The binder covers a patch on a methylated-DNA--[protein]-cysteine S-methyltransferase from Betaproteobacteria, a DNA repair enzyme. The patch comprises a helix face rich in basic residues, an extended loop beside it, and an acidic turn leading into a strand. The binder is an 88-residue, largely helical miniprotein. Every structure and binding effect described here is computed rather than measured.

Target: MAKHEKKYQARMSAPFAVLGIRTEEDWLTEIDYLPINTLLQKPDTPLAKEVCAQLRAYLLDPKFIFDLSLHISGTVHQRRVWQKIQEVPSGQTSSYAEIATVIHSAPRAVGRACGANKIPIIIPCHRIIAKDGGLGGFMNASEGNPLEIKRWLLKHESI

Starting binder: MGSFSGIDDAYDYLKKNFPKAAKEFKKEEILDFLFQLSRSQKKVLEKMMKSKDKKEQIKLLKKLLKSISKGRSNARKFIKKLIKELEE

Co-folded model of the target and the binder:
Amino acid sequence: MAKHEKKYQARMSAPFAVLGIRTEEDWLTEIDYLPINTLLQKPDTPLAKEVCAQLRAYLLDPKFIFDLSLHISGTVHQRRVWQKIQEVPSGQTSSYAEIATVIHSAPRAVGRACGANKIPIIIPCHRIIAKDGGLGGFMNASEGNPLEIKRWLLKHESI
Amino acid sequence: MGSFSGIDDAYDYLKKNFPKAAKEFKKEEILDFLFQLSRSQKKVLEKMMKSKDKKEQIKLLKKLLKSISKGRSNARKFIKKLIKELEE
Repeated sequence: MAKHEKKYQARMSAPFAVLGIRTEEDWLTEIDYLPINTLLQKPDTPLAKEVCAQLRAYLLDPKFIFDLSLHISGTVHQRRVWQKIQEVPSGQTSSYAEIATVIHSAPRAVGRACGANKIPIIIPCHRIIAKDGGLGGFMNASEGNPLEIKRWLLKHESI
Repeated sequence: MGSFSGIDDAYDYLKKNFPKAAKEFKKEEILDFLFQLSRSQKKVLEKMMKSKDKKEQIKLLKKLLKSISKGRSNARKFIKKLIKELEE
């Protein structure tokens, strides 16, 4: 019986994980956090090369602004949450409650939508925190400590 | 600005100024189209929306259409409907 394994168009090193990158046609579809000792994989398409280049640029400069077409499937509510999250710039945070107020939702529902984000970093769910400053991660990383990754990203952005 | 201004404003513009095209698609399909554009693609669309010249608008929409892969049939169909409405 054959194993079912995720197929990536690239696997690139970051200080906190190996990033598994999935692309389809002209858009980015998924970023997975893989164990830091995962074997690397050179990008095999022009789009995967561009995604890697932009992620590397962000890792060198937290103010880098991504320019990528994204394929995101989800409920209307999830997509409105992700749209709002994308407006939070590097170096700033927002709360689950603040986002919920703007889109006429509830903080728990916003948190669930953050957990459903398949393209972390580029849709910056790490910038969404609890009102009292608690990190309260809702991300589901493949492996590793999601809270530790969130702390790294926030520190990288000088938060 | 804690609002959905970019995406929601673009949707409102398209619904008001391209009612025939917008009628053929669900609101969610148009929002998906807008959200999934790259930053560069959004700038082309924004220039189209700010232009007062139909020939320039068609040129910008054709530029946007060229930047979208042939496998994205719903996005391409929507852009083609926008172009058709300007040509009418």

In the starting model, the binder's first and third helices lie against the target helix, around V76 to Q83. The end of the binder's third helix and the start of its fourth follow the target loop from I65 to I72, and a later binder loop reaches the target's E25, D26 and W27. Each step alters the incumbent, the best design so far, and is judged against it.

## Step 1: D32N

Introducing D32N into the binder sharply lowers its predicted affinity. D32, on the third helix, rests against the target's R79 and forms a salt bridge with it. The variant has no reliable docked structure. Asparagine is nearly the same size but neutral, so the charge is probably what matters, and D32 stays.

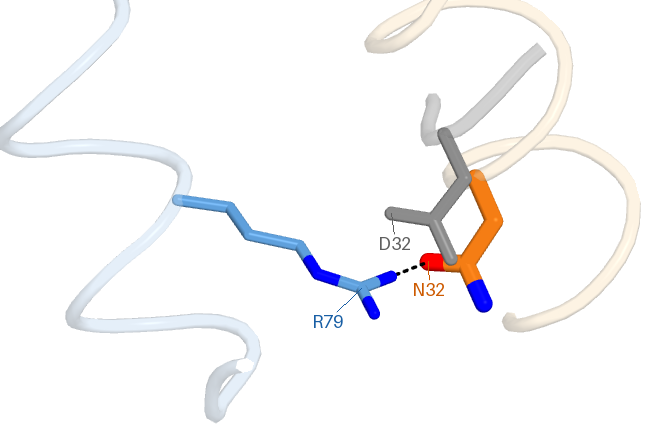
D32N beside the target's R79, with the old side chain in gray, the new one in orange and target residues in blue. These views use one predicted model apiece and draw its polar contacts as dashes; the discussion ignores those that don't recur across predictions.

## Step 2: K62E

According to the prediction, the K62E variant binds about as well as the incumbent. Neither side chain makes a lasting target contact from the fifth helix, which probably explains why charge reversal is tolerated. Elsewhere, the target's R80 trades its salt bridge with binder D8 for one with D32. The substitution is not kept.

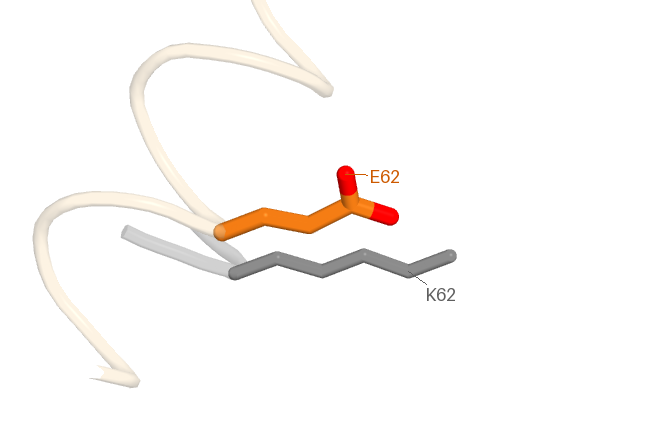
K62E, with no target residue near enough to draw.

## Step 3: F4A

F4A leaves the binder's modelled potency essentially unchanged. This position in the N-terminal loop has no persistent hold on the target with either residue, so the ring appears dispensable. The incumbent stands.

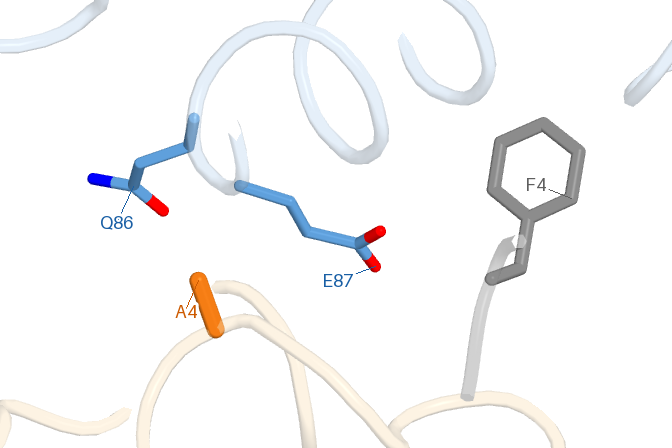
F4A near the target's Q86 and E87, with the old binder superposed on the new pose.

## Step 4: S38Y

Introducing S38Y greatly reduces the computed affinity. S38, just before the fourth helix, hydrogen-bonds to the target's D67 and fits against its D67, L68 and S69. With tyrosine, no convincing complex emerges. A ring is probably too large where the two chains run so close, and serine is retained.

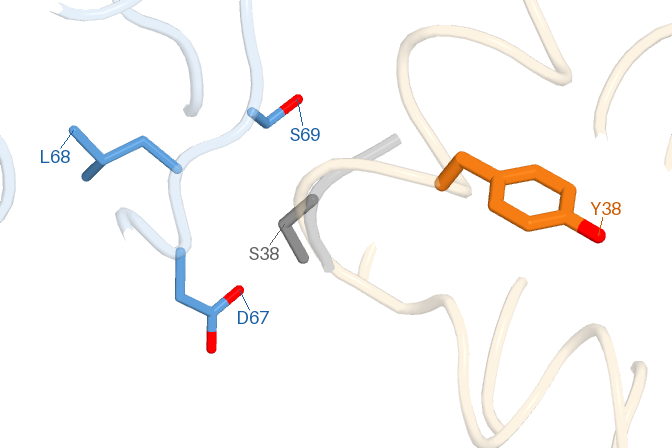
S38Y by the target's D67, L68 and S69, with the variant superposed on the earlier pose.

## Step 5: R39L

The R39L variant is predicted to bind much like the incumbent. R39, opening the fourth helix, lies against the target's I65 and D67. Leucine gives up I65 but still touches D67 and keeps the backbone hydrogen bond to it. That suggests the main chain matters more here than the positive charge. R39 remains.

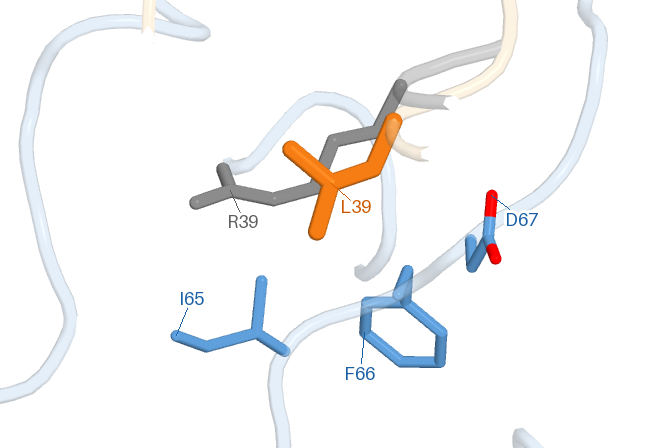
R39L alongside the target's I65, F66 and D67.

## Step 6: F35Y

F35Y makes the binder less potent in the model. F35, on the third helix, nestles among the target's I72, W82 and Q83, whereas tyrosine holds only Q83. The salt bridge from binder D8 to target R80 also goes. The added hydroxyl seems to suit this largely nonpolar recess poorly, and phenylalanine stays.

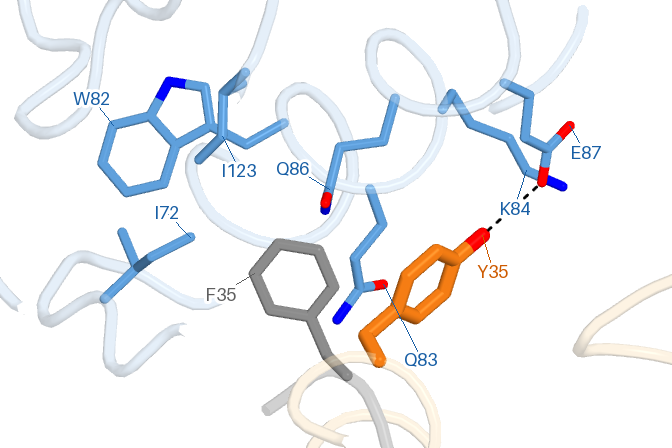
F35Y among target residues including I72, W82, Q83 and I123.

## Step 7: R72Q

Introducing R72Q lowers the predicted affinity. Binder R72, in the later loop, forms a salt bridge with the target's D26, leans on its W27 and hydrogen-bonds to its S69. Glutamine keeps only W27, now with a hydrogen bond.

Nearby, binder Q36 and Q41 gain hydrogen bonds to target H71 and S69 respectively, while Q36 and S38 lose their contacts with that serine. The rearrangement apparently cannot replace arginine's charge and reach, so R72 is retained.

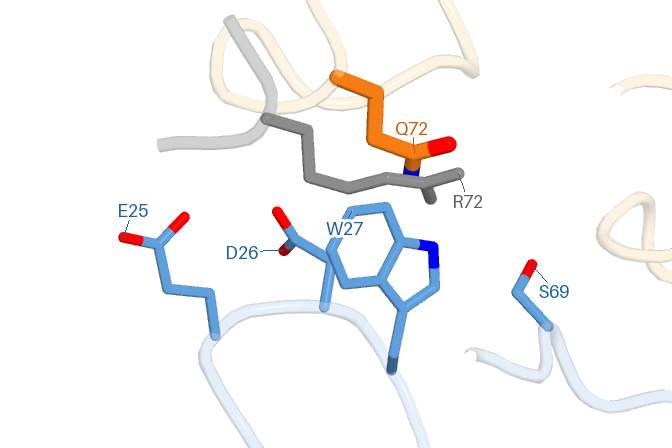
R72Q with the target's E25, D26, W27 and S69.

## Step 8: D8W, F35Y, S38L and R72W

The variant combining D8W, F35Y, S38L and R72W is predicted to bind far worse, and it settles into no dependable pose. The tryptophans remove the charges that paired with the target's R80 and D26, and leucine puts bulk where serine bonded to its D67. F35Y is already unfavorable alone, but the further damage cannot be apportioned. None is kept.

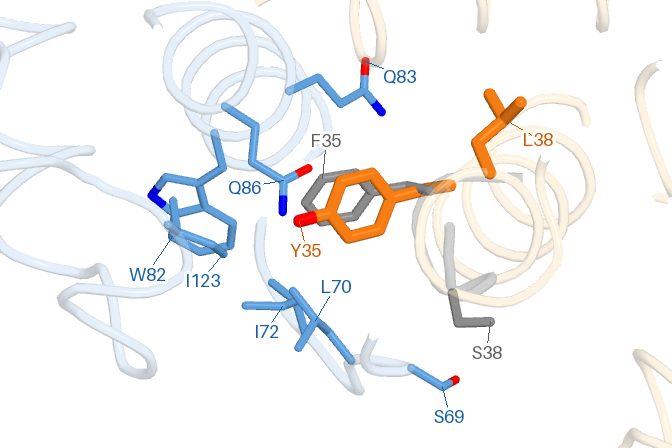
F35Y and S38L near the target's S69, L70, I72 and W82, with the variant superposed on the earlier pose.

## Step 9: G2A

G2A renders the binder neither more nor less potent in the prediction. Neither residue engages the target steadily from the N-terminal loop, so an extra methyl group presumably has little to affect. The incumbent is unchanged.

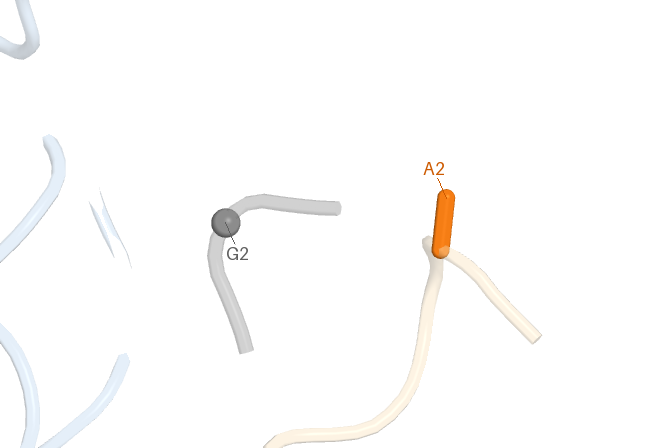
G2A, with the old binder superposed on the new pose and no target residue within drawing range.

## Step 10: I7N, L37M, S73K and A75G

Introducing I7N, L37M, S73K and A75G together raises the predicted affinity. On the first helix, N7 rests on the target's Q83 as isoleucine did. M37, like the leucine before it, only grazes target L68 and S69 from its loop. Positions 73 and 75, on the sixth helix, have no regular target contact before or after.

Binder Q41 gains a hydrogen bond to target S69, while Q36 and S38 let go of that residue and D8 loses its salt bridge to target R80. These shifts do not clearly explain the gain, and no single substitution can claim it. All four are carried forward in the new incumbent.

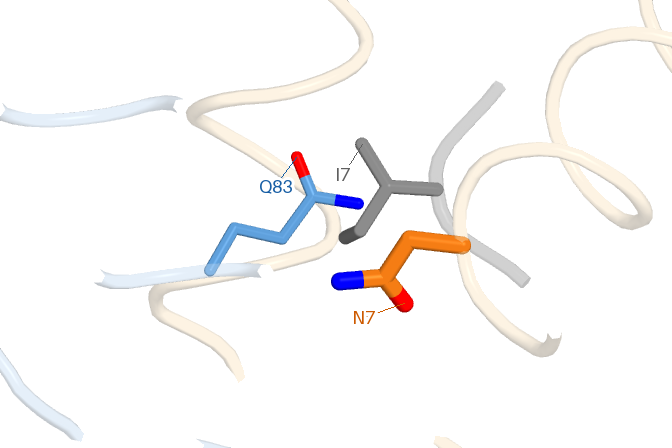
I7N next to the target's Q83.

## Step 11: F4M

By the prediction, the F4M variant binds about the same as the incumbent. Methionine just brushes the target's E87, and binder E28 picks up contact with target V76. As with alanine, position 4 seems too peripheral to matter, and F4 stays.

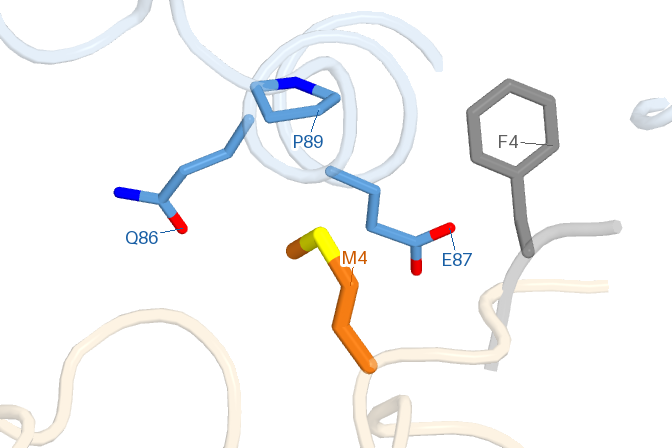
F4M near the target's Q86, E87 and P89, with the old binder superposed on the new pose.

## Step 12: L31D

L31D weakens the modelled binding. L31, on the third helix, lies against the target's R80. Aspartate forms no salt bridge there and only skims target Q83. Binder K27 comes close to the like-charged R80, and Q36 loses its hydrogen bond to the backbone of target I72. New contacts from binder E28 to target V76 and binder S69 to target D26 do not compensate.

An arginine has a long aliphatic stem as well as a charged tip, and this position probably serves to cover the stem. Leucine is retained.

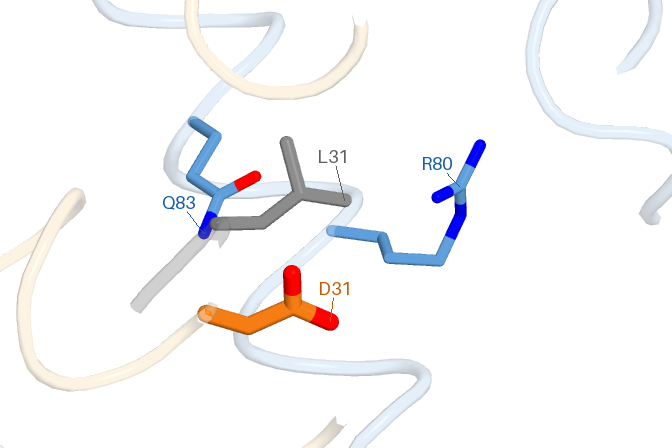
L31D with the target's R80 and Q83.

## Step 13: G6S

Introducing G6S improves the computed affinity. The residue sits just ahead of the first helix and makes only glancing contact with the target's E87, whether glycine or serine. The contacts do not account for the gain, though serine might steady the start of the helix. S6 joins the incumbent.

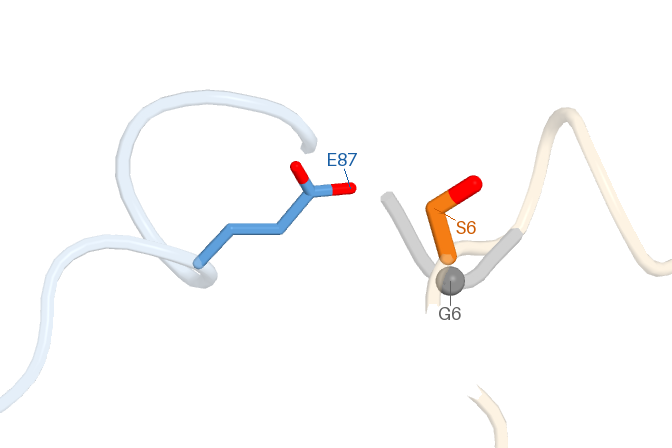
G6S beside the target's E87.

## Step 14: E28D

The E28D variant is predicted to bind better than the incumbent. E28, on the third helix, touches the target's V76. Aspartate preserves that contact and adds a salt bridge to target R80. The charge is the same, so the shorter side chain probably places it better. D28 is carried forward.

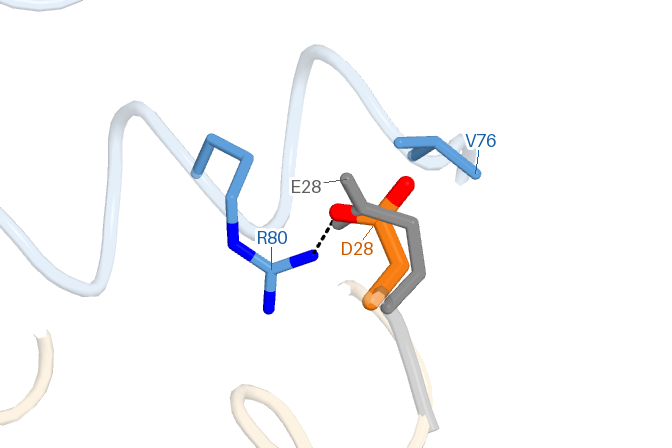
E28D with the target's V76 and R80.

## Step 15: N7H, D32Q, F35V and M37Y

Together, N7H, D32Q, F35V and M37Y render the binder far less potent in the model. In the incumbent, D32 forms salt bridges with target R79 and R80. Glutamine replaces them with hydrogen bonds to R79 and the target's I72 backbone, and binder D28 loses R80 too. F35 by now contacts target I72, W82, Q83, Q86 and I123, of which valine reaches only Q83.

H7 adds hydrogen bonds to target E87, binder R72 regains target D26 and S69, and Y37 remains marginal. The lost charge and ring are the likeliest causes, though neither is isolated here. The set is dropped.

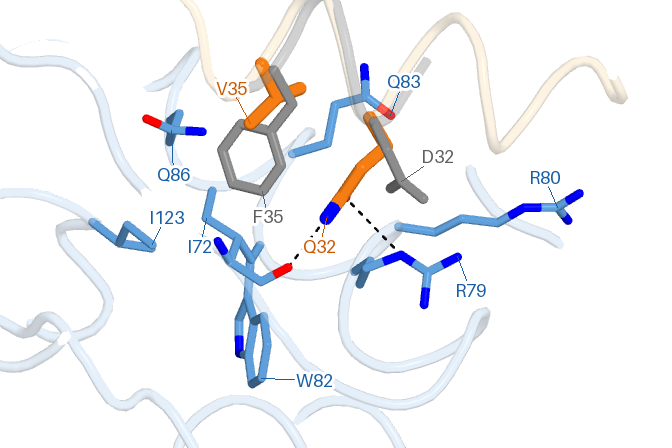
F35V and D32Q among target residues including I72, R79, R80 and W82.

## Step 16: S6R, D32E, F35N and R39N

Introducing S6R, D32E, F35N and R39N sharply reduces the predicted affinity and leaves no trustworthy complex. Asparagine at 35 puts a small polar group into the recess by target W82, a plausible main cause. Glutamate at 32 keeps the charge facing target R79 and R80 but lengthens its reach. R6 adds bulk near target E87, and N39 shortens the side chain that met target I65. Their effects cannot be separated, and the incumbent stands.

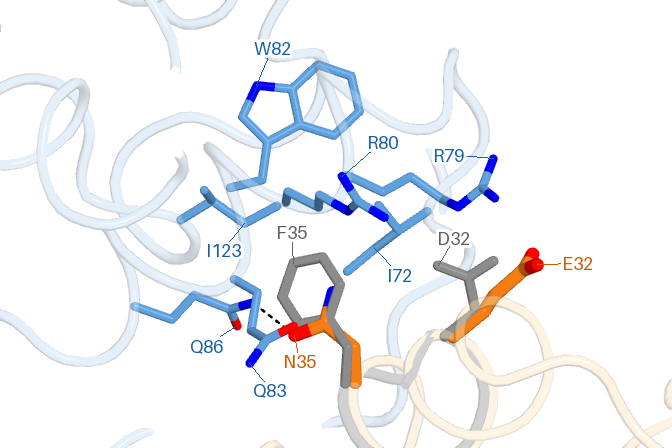
F35N and D32E facing target residues including R79, R80, W82 and I123.

## Step 17: F35Y

On this incumbent, the F35Y variant is predicted to bind far worse. This time tyrosine keeps target I72, W82, Q83 and Q86, and even hydrogen-bonds to Q86, but it loses I123. Binder Q36 lets go of the target's I72 backbone, and binder S69 of target W27, while binder S69 and R72 gain polar contacts with target D26.

The contacts only partly explain so large a drop. Both tests of tyrosine alone suggest that the site has little tolerance for a hydroxyl, and F35 stays.

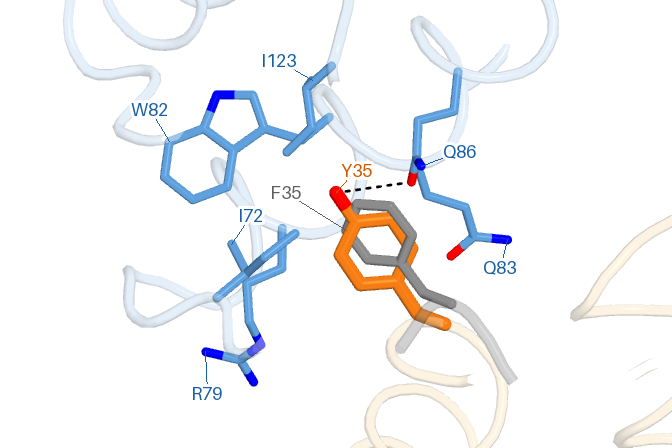
F35Y among the target's I72, W82, Q83, Q86 and I123.

## What the target asks of a binder

The best design overall is the one from step 14, carrying G6S, I7N, E28D, L37M, S73K and A75G. Its interface is modelled with confidence, and it is predicted to bind far better than the starting binder.

Final binder: MGSFSSNDDAYDYLKKNFPKAAKEFKKDEILDFLFQMSRSQKKVLEKMMKSKDKKEQIKLLKKLLKSISKGRKNGRKFIKKLIKELEE

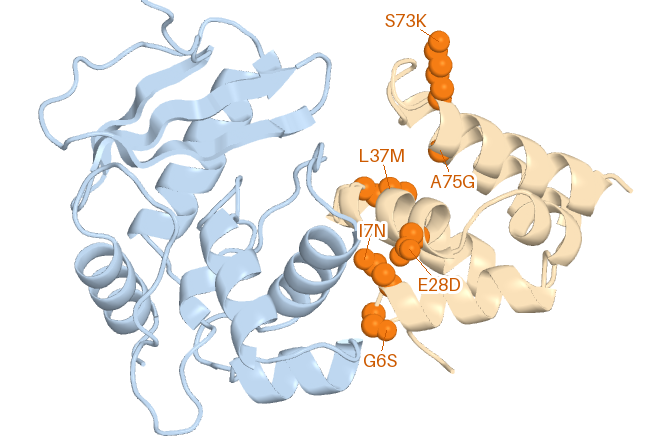
The final complex, with the target in pale blue, the binder in pale orange and side chains that differ from the start as orange spheres.

The predictions favor a third helix that combines nonpolar packing with well-placed acids. Phenylalanine at binder position 35 fills the recess formed by target I72, W82, Q83, Q86 and I123. Aspartates at 28 and 32 meet the target's R79 and R80, with leucine at 31 lying against R80.

Along the target loop, the models favor a close, hydrogen-bonded fit. Binder Q36 pairs with the backbone of target L70 and I72, while S38, S40 and the main chain of residue 39 hold target D67. Arginine is preferred to glutamine at binder position 72, beside target W27, although its salt bridge to D26 is absent from the final model. Serine is preferred to glycine at 6, and the substitutions at 7, 37, 73 and 75 are supported only as a group.

Binder positions 2, 4, 39 and 62 tolerate the single substitutions tried. The predictions argue against neutralizing D32, putting an acid at 31, adding bulk at 38, or placing tyrosine at 35, even when it finds a new hydrogen bond.